Student: An arginine stands out in one loop of this site, paired with an aspartate from the binder. The target is a cupin superfamily mannose-6-phosphate isomerase from Actinomycetes, and the binder is a nanobody.

The target sequence: MKPFVLDRPDGRDDGEDWTENYEELPGAANVSIILESTTKAGVGPRLHQHPYAETFIIRRGSATFTVGEDQIEAHAGQVLVVPASTPHKFSTGESGYEAVHIHANPRFVTEWLE

The starting nanobody: QWQLVESGGGLVQAGGSLRLSCTASGFTFDRYYMGWYRQTAGNEREWVAFITYGGRAYYADSVKGRFTISRDNAKNTVYLQMNSLKPEDTAVYYCATADPGANMRESGGLYWGQGTPVTVSS

The predicted pose of the binder on its target:
């Protein structure tokens, strides 16, 4: 099987907020991906869940995650795994947040709880 | 309570221009990405553009080069400048918040405006 190379249209980290979404990846990769960067503190999605696990790879900064009834501070260098059907949200820390979000499904499926 | 109010829609001839505005109240505007969507009767809403907190803009292919999204965080307002309008741009245009860290192109966020109709005559 030959590799697929997908270019990110503008991947420069120039301090701007940006996001890139990839789903239905070729080669039956069976994941979908959000690449995200922001310098803004105190932002993030509303409470939600997925019928699959979501893995957060924190590359820069930090965020406070609410996962079920737990509150978890996640920092650069850590990997956080939110199990399937587990309500979660996060709020970015004072230094912002850059991460890779891996959804264990070929397409994004989100149930908003707020 | 949250509120988003669109304005600036109307009737315009093909090739013309319109500027839509959307003014927000009741929430911390600069903590949300903002988007524009449009809808024709009997169809799902179609993403048009969105803009990050700091002004980085993303566009649907059908409007690139003709439409410009911008925001003024001090006025809690997002704009859509629509140039070189075509009859296929006829729709009701909605502004909406978008949640960072989620899929921004296919879903709107928590709050939506009431819509402002745009008709482009041939």
């Amino acid at each position: 099987m030959k590799p697929f190379v997908l270019d990110r249209p503008d991947g420069r980290d120039d301090g701007e907020d940006w996001t890139e979404n990839y789903e239905e990846l070729p080669g039956a990769a069976n994941v979908s991906i959000i690449l995200e960067s922001t310098t803004k503190a105190g932002v993030g999605p509303r409470l939600h869940q997925h019928p699959y696990a979501e893995t957060f790879i924190i590359r820069r900064g930090s965020a406070t995650f609410t996962v079920g009834e737990d509150q978890i501070e996640a920092h650069a260098g850590q990997v956080l795994v939110v199990p399937a059907s587990t309500p979660h949200k996060f709020s970015t820390g004072e230094s912002g947040y850059e991460a890779v979000h891996i959804h264990a499904n070929p397409r994004f499926v989100t149930e908003w709880l707020e | 309570q949250w509120q988003l109010v669109e304005s600036g829609g109307g009737l315009v001839q093909a090739g013309g221009s319109l500027r839509l505005s959307c003014t927000a109240s009741g929430f911390t505007f600069d903590r949300y990405y903002m988007g524009w969507y449009r809808q024709t009767a009997g169809n799902e809403r179609e993403w048009v553009a969105f803009i990050t907190y700091g002004g980085r803009a993303y566009y649907a292919d059908s409007v690139k080069g003709r439409f410009t999204i911008s925001r003024d965080n001090a006025k809690n307002t997002v704009y859509l400048q629509m140039n070189s309008l075509k009859p296929e741009d006829t729709a009701v245009y909605y502004c909406a918040t978008a949640d960072p860290g989620a899929n921004m192109r296919e879903s709107g966020g928590l709050y939506w405006g009431q819509g402002t109709p745009v008709t482009v005559s041939s």

How do they meet?

Tutor: Every structure and outcome here comes from computation, with nothing measured in an assay. Your arginine is target Arg46, which forms a salt bridge with Asp99 in the binder's CDR3 loop. That loop also reaches target Glu36, Phe108 and Trp112. CDR1 meets target Ala41 to Val43, while CDR2 lies along target Asp17 to Thr19. The starting nanobody is the current lead, and each design makes one substitution in whichever sequence leads at the time.

Student: My colleague thinks Y53I binds more poorly than the current lead. Is that so?

Tutor: Yes, predicted binding is far poorer. Binder Tyr53 in CDR2 rests against target Asp17, Lys40 and Val43, and with isoleucine the nanobody has no reliable placement. A shorter, branched side chain probably cannot span the surface that the ring covers.

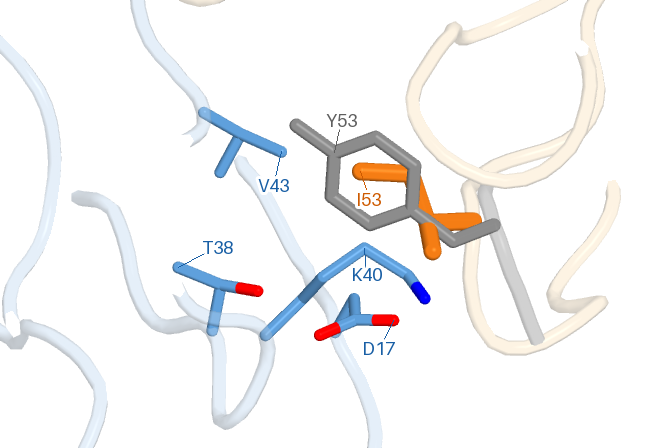
Y53I with target Asp17, Thr38, Lys40 and Val43; close-ups show the old side chain in gray, the new one in orange and target residues in blue. In every panel, a dashed line is a polar contact in that particular model; the description keeps to bonds found in a majority of the models.

Student: Could D30E cost the binder some of its grip?

Tutor: No, the modelled grip stays about the same. Either acid at this CDR1 position only grazes target Lys40, and the charge is preserved. Elsewhere, binder Arg56 now touches target Arg12, bringing like charges together. The current lead keeps Asp30.

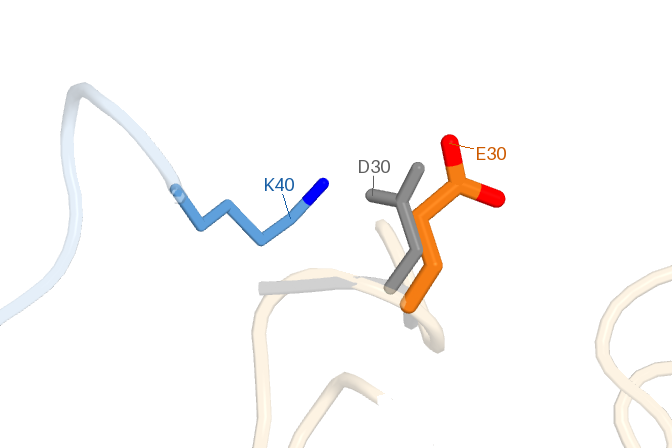
D30E with target Lys40.

Student: What do you predict for target engagement with G101N?

Tutor: Probably far weaker engagement. Binder Gly101 in CDR3 hydrogen-bonds to target Glu36 through its backbone, and the asparagine design finds no dependable pose. A side chain may crowd this spot or alter the loop's bend.

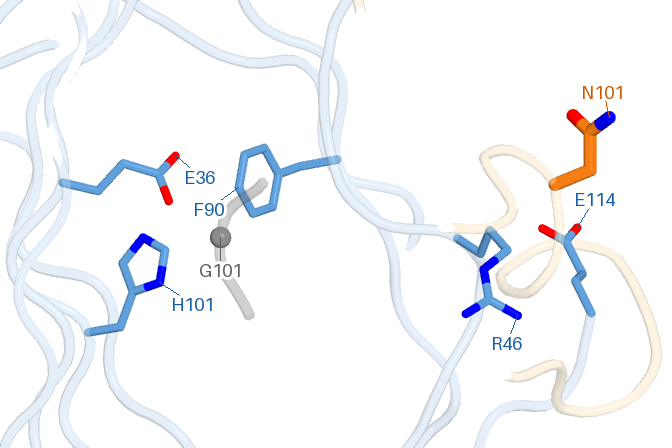
G101N with target Glu36, Arg46, Phe90 and His101.

Student: Does Y33A do anything to binding at all?

Tutor: Yes, it greatly weakens predicted binding. Binder Tyr33 in CDR1 only brushes target Asp17, Trp18 and Thr19, yet alanine leaves the complex uncertain. Such light contacts don't explain the loss, though the ring may support neighbouring binder loops.

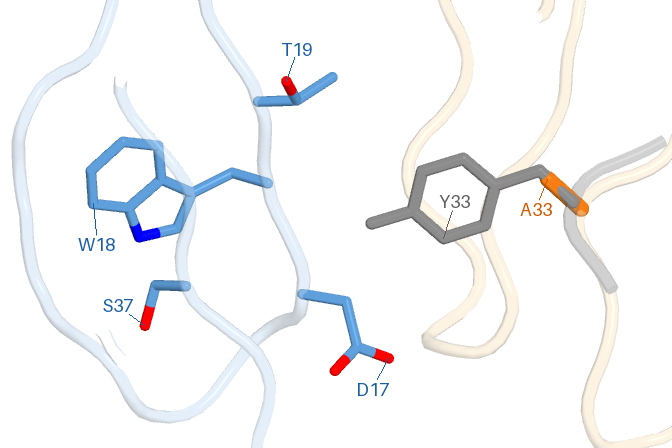
Y33A with target Asp17, Trp18, Thr19 and Ser37.

Student: True or false: Y33D changes binding very little.

Tutor: False; computed binding deteriorates sharply, and no convincing arrangement emerges. Aspartate puts a negative charge near target Asp17, but since alanine also fares badly, the missing ring is the likelier shared cause.

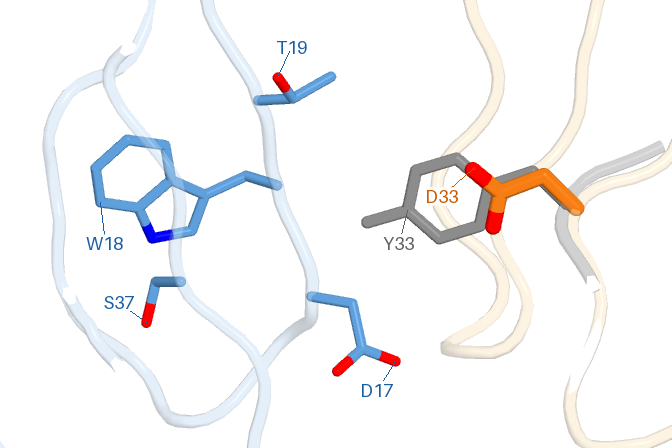
Y33D with target Asp17, Trp18, Thr19 and Ser37.

Student: Is my colleague correct to expect poorer binding from T52K?

Tutor: Yes, much poorer in the prediction. Binder Thr52 in CDR2 sits against target Asp17. Lysine might seem a natural partner for that acid, but the design cannot be placed with confidence. The space probably suits a compact side chain.

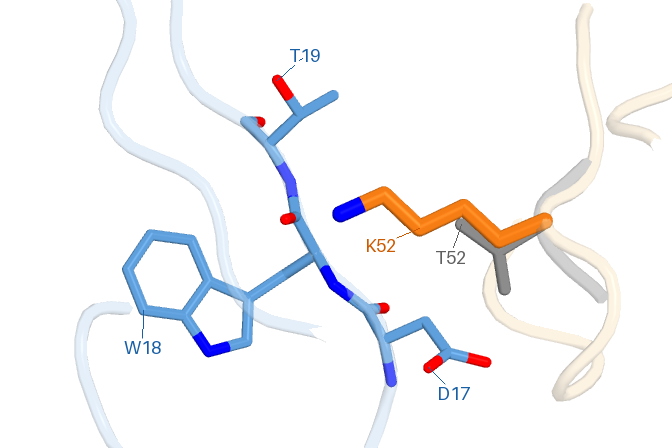
T52K with target Asp17, Trp18 and Thr19.

Student: Might G109K loosen the binder's grip?

Tutor: Yes, the predicted grip loosens greatly. Binder Gly109 in CDR3 just reaches target Arg46, and with lysine the pose becomes unreliable. Charge repulsion could contribute, as could added bulk or lost backbone freedom.

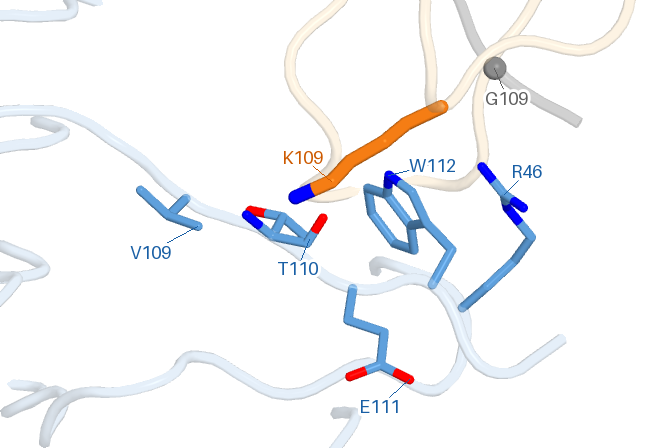
G109K with target Arg46, Thr110 and Trp112.

Student: What should A98G do to engagement?

Tutor: Engagement is predicted to be far stronger, and this design becomes the current lead. Neither alanine nor glycine at this CDR3 position keeps contact with the target, so the effect looks indirect. Binder Tyr33 gains a hydrogen bond to target Glu36, binder Pro100 settles against target Val43, and the backbone of binder Gly101 bonds to target His101. Removing the methyl group may let the loop seat more closely. A98G is carried forward.

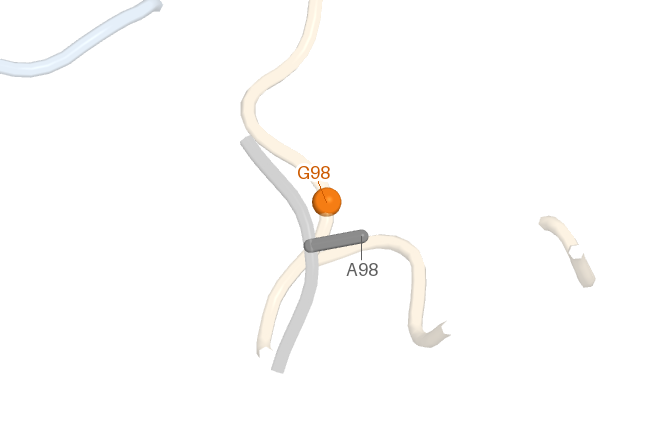
A98G in the binder, with no target residue near enough to draw.

Student: Does G101M have any effect on binding?

Tutor: Yes, it weakens modelled binding a great deal. Methionine lies against target Glu36, Thr38, Phe90, Thr92 and Tyr97, but glycine's backbone bonds to target Glu36 and His101 disappear. Binder Met104 also leaves target Thr19 and Asn21, and binder Arg105 loses its salt bridge to target Glu23. Making room for methionine apparently displaces more of CDR3.

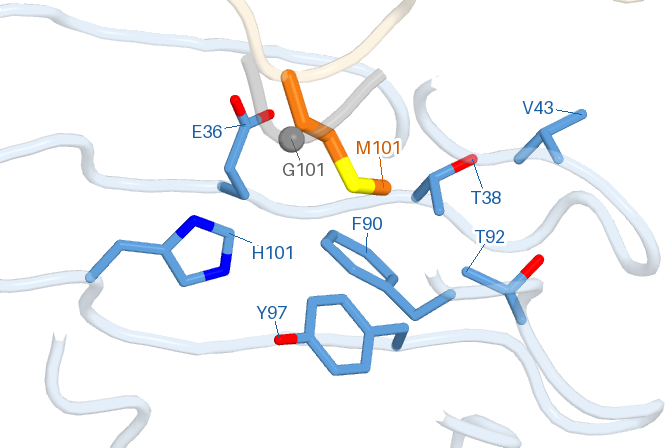
G101M with target Glu36, Thr38, Phe90, Thr92 and Tyr97.

Student: True or false: D30S makes little difference against the current lead.

Tutor: False; expected binding falls steeply, with no trustworthy pose. The faint contact between binder Asp30 and target Lys40 hardly accounts for that. Since glutamate is tolerated in the starting design, the negative charge may be what matters.

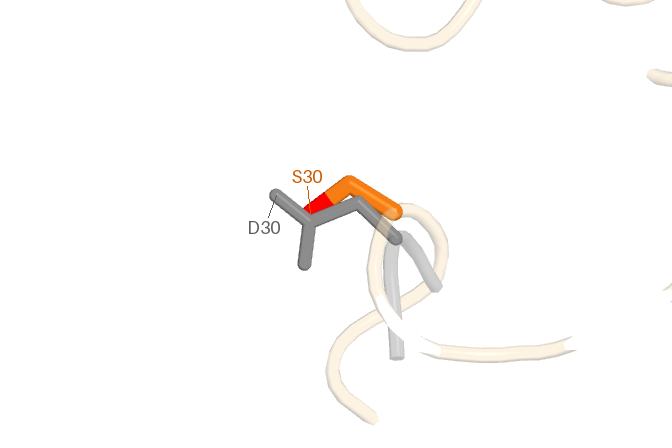
D30S in the binder, with no target residue near enough to draw.

Student: My colleague suspects that E106P binds less well. What is your opinion?

Tutor: The prediction agrees, by a wide margin. In the current lead, binder Glu106 in CDR3 lies along target Phe108, Val109 and Thr110. It hydrogen-bonds to that threonine's side chain and backbone, and its own backbone bonds to target Trp112. With proline, no clear docking emerges. Proline lacks both the carboxylate and the backbone NH, and it may also distort the loop.

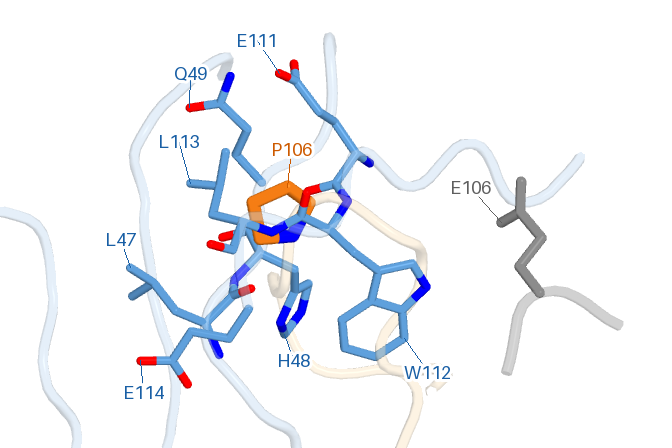
E106P with target Glu111, Trp112, Leu113 and Glu114.

Student: Could G101Q cost some grip?

Tutor: Yes, the computed grip is far looser. Glutamine hydrogen-bonds to target Glu36 and His101, as glycine's backbone does, and touches target Pro45 and Phe90. New bonds even appear elsewhere, including one from binder Asn103 to target Glu23. However, binder Tyr33, Pro100 and Met104 lose their respective contacts with target Glu36, Val43 and Thr19. I infer that the loop's close seating is worth more than the added bonds.

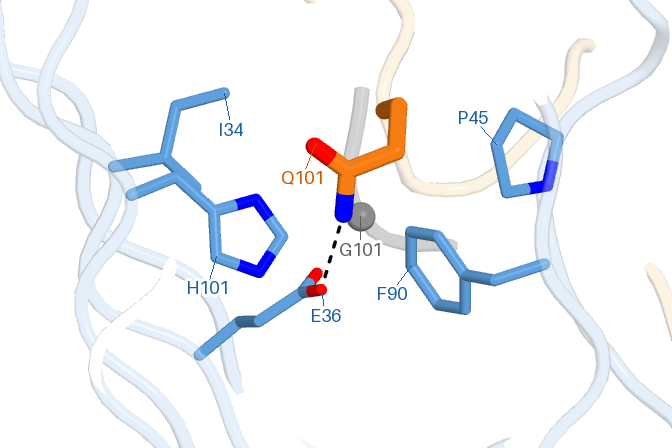
G101Q with target Glu36, Pro45, Phe90 and His101.

Student: Predict the consequence of E106Y for engagement.

Tutor: Probably weaker engagement, though the drop is smaller than with proline. Tyrosine makes no lasting target contact, giving up glutamate's hold on target Phe108 to Thr110. Binder Arg31 also loses its bond to the backbone of target Ala41. Both substitutions here suggest that glutamate's hydrogen bonds are hard to replace.

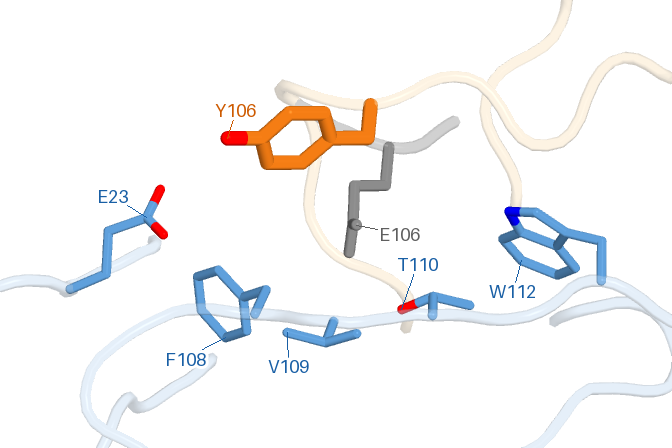
E106Y with target Phe108, Val109, Thr110 and Trp112.

Student: Does G101Y matter for binding?

Tutor: Yes, predicted binding is much weaker. Where glycine's backbone bonds to target Glu36 and His101, tyrosine yields no settled complex. Amide, aliphatic and aromatic side chains all fare badly here, which points to a need for glycine's small size or backbone flexibility.

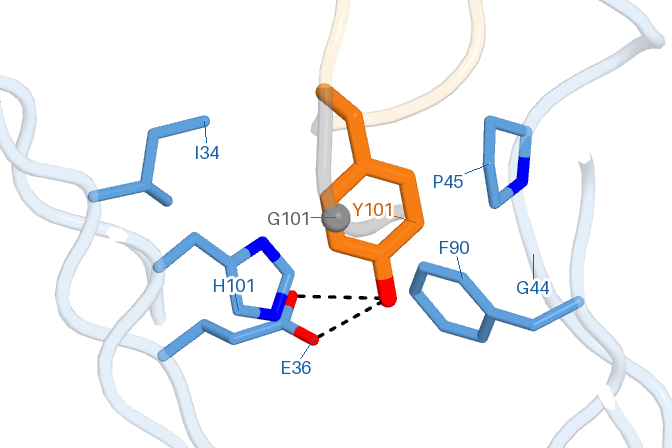
G101Y with target Glu36, Pro45, Phe90 and His101.

Student: True or false: G109Y leaves binding nearly unchanged.

Tutor: False; modelled binding deteriorates severely. Binder Gly109 skims target Arg46, Trp112 and Glu114, whereas tyrosine finds no steady partner. Binder Tyr33 loses its bond to target Glu36, and binder Tyr53 and Pro100 lose their packing against target Asp17 and Val43, respectively. Tyrosine is uncharged, so a disturbed loop explains both this result and lysine's better than repulsion does.

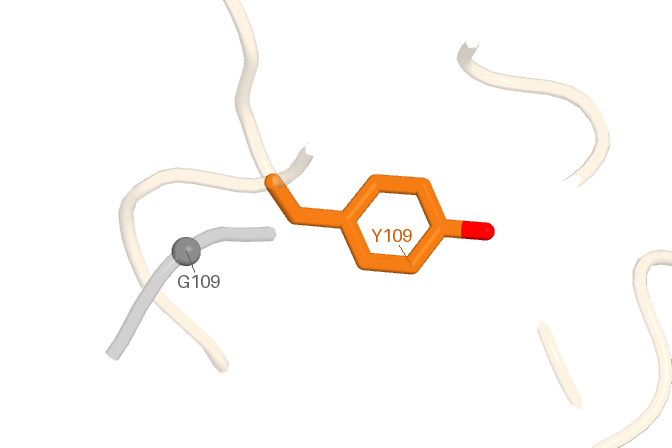
G109Y in the binder, with no target residue near enough to draw.

Student: Would R56N bind more poorly, as my colleague believes?

Tutor: Yes, it is predicted to bind far more poorly. In the current lead, binder Arg56 in CDR2 forms salt bridges with target Asp13 and Glu16 and leans on target Trp18. Asparagine leaves the placement doubtful, probably because it has neither the reach nor the charge for this acidic loop.

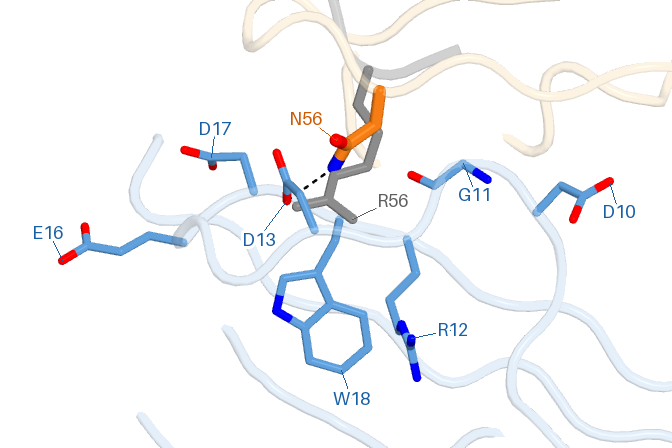
R56N with target Asp13, Glu16, Asp17 and Trp18.

Student: Could the binder lose any grip with D30W?

Tutor: Yes, the expected grip slackens greatly. Binder Asp30 is only at the fringe of target Lys40, yet tryptophan gives no credible pose. The contacts leave this unexplained, but similar losses with small serine and large tryptophan again suggest a role for the charge.

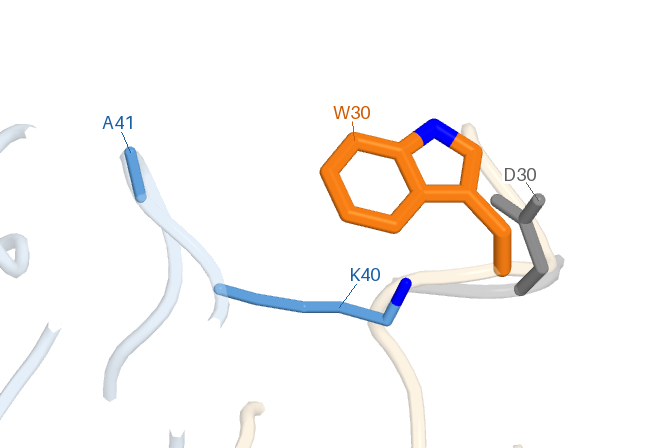
D30W with target Lys40 and Ala41.

Student: What is your prediction for engagement with S107G?

Tutor: Probably stronger engagement, and this design becomes the current lead. Binder Ser107 in CDR3 lightly touches target Trp112, while glycine has no persistent contact. Binder Arg56 gains a bond to the backbone of target Asp17, although binder Phe50 leaves target Thr19 and binder Glu106 loses its backbone bond to target Trp112. That exchange doesn't clearly explain the gain; glycine may ease strain in the loop.

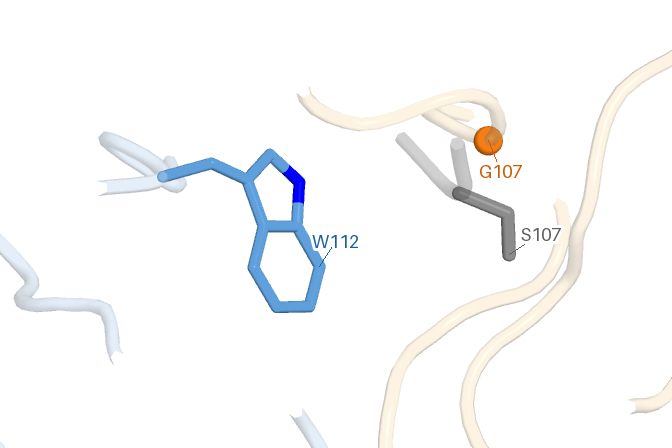
S107G with target Trp112.

Student: Which design is best overall?

Tutor: The one carrying A98G and S107G. Its predicted binding is far better than the starting nanobody's, and its interface is modelled with confidence.

Its sequence: QWQLVESGGGLVQAGGSLRLSCTASGFTFDRYYMGWYRQTAGNEREWVAFITYGGRAYYADSVKGRFTISRDNAKNTVYLQMNSLKPEDTAVYYCATGDPGANMREGGGLYWGQGTPVTVSS

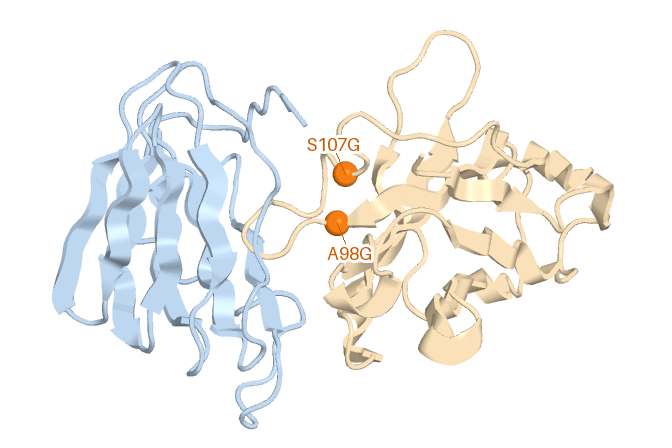
The whole final complex, with the target in pale blue, the binder in pale orange and the A98G and S107G positions as orange spheres.

Student: So what does this target want from a binder?

Tutor: The predictions favor a closely seated CDR3. Glycine at binder positions 98 and 107 helps without steady target contact, probably through loop shape, and Gly101 and Gly109 are best retained. Binder Gly101 offers its backbone to target Glu36 and His101, while binder Glu106 supplies hydrogen bonds to target Thr110.

In the other binder loops, they favor Tyr33 bonding to target Glu36, the Tyr53 ring against target Asp17, Lys40 and Val43, a compact Thr52, a long, positive Arg56 beside the target's acidic loop, and an acid at position 30. The final model also pairs binder Asp99 with target Arg46 and binder Arg105 with target Glu23, though no substitution tests those salt bridges.

The predictions disfavor removing those tyrosine rings, dropping the charges at binder positions 30, 56 and 106, and adding bulk at 52, 101 or 109, even when the larger side chain makes new contacts of its own.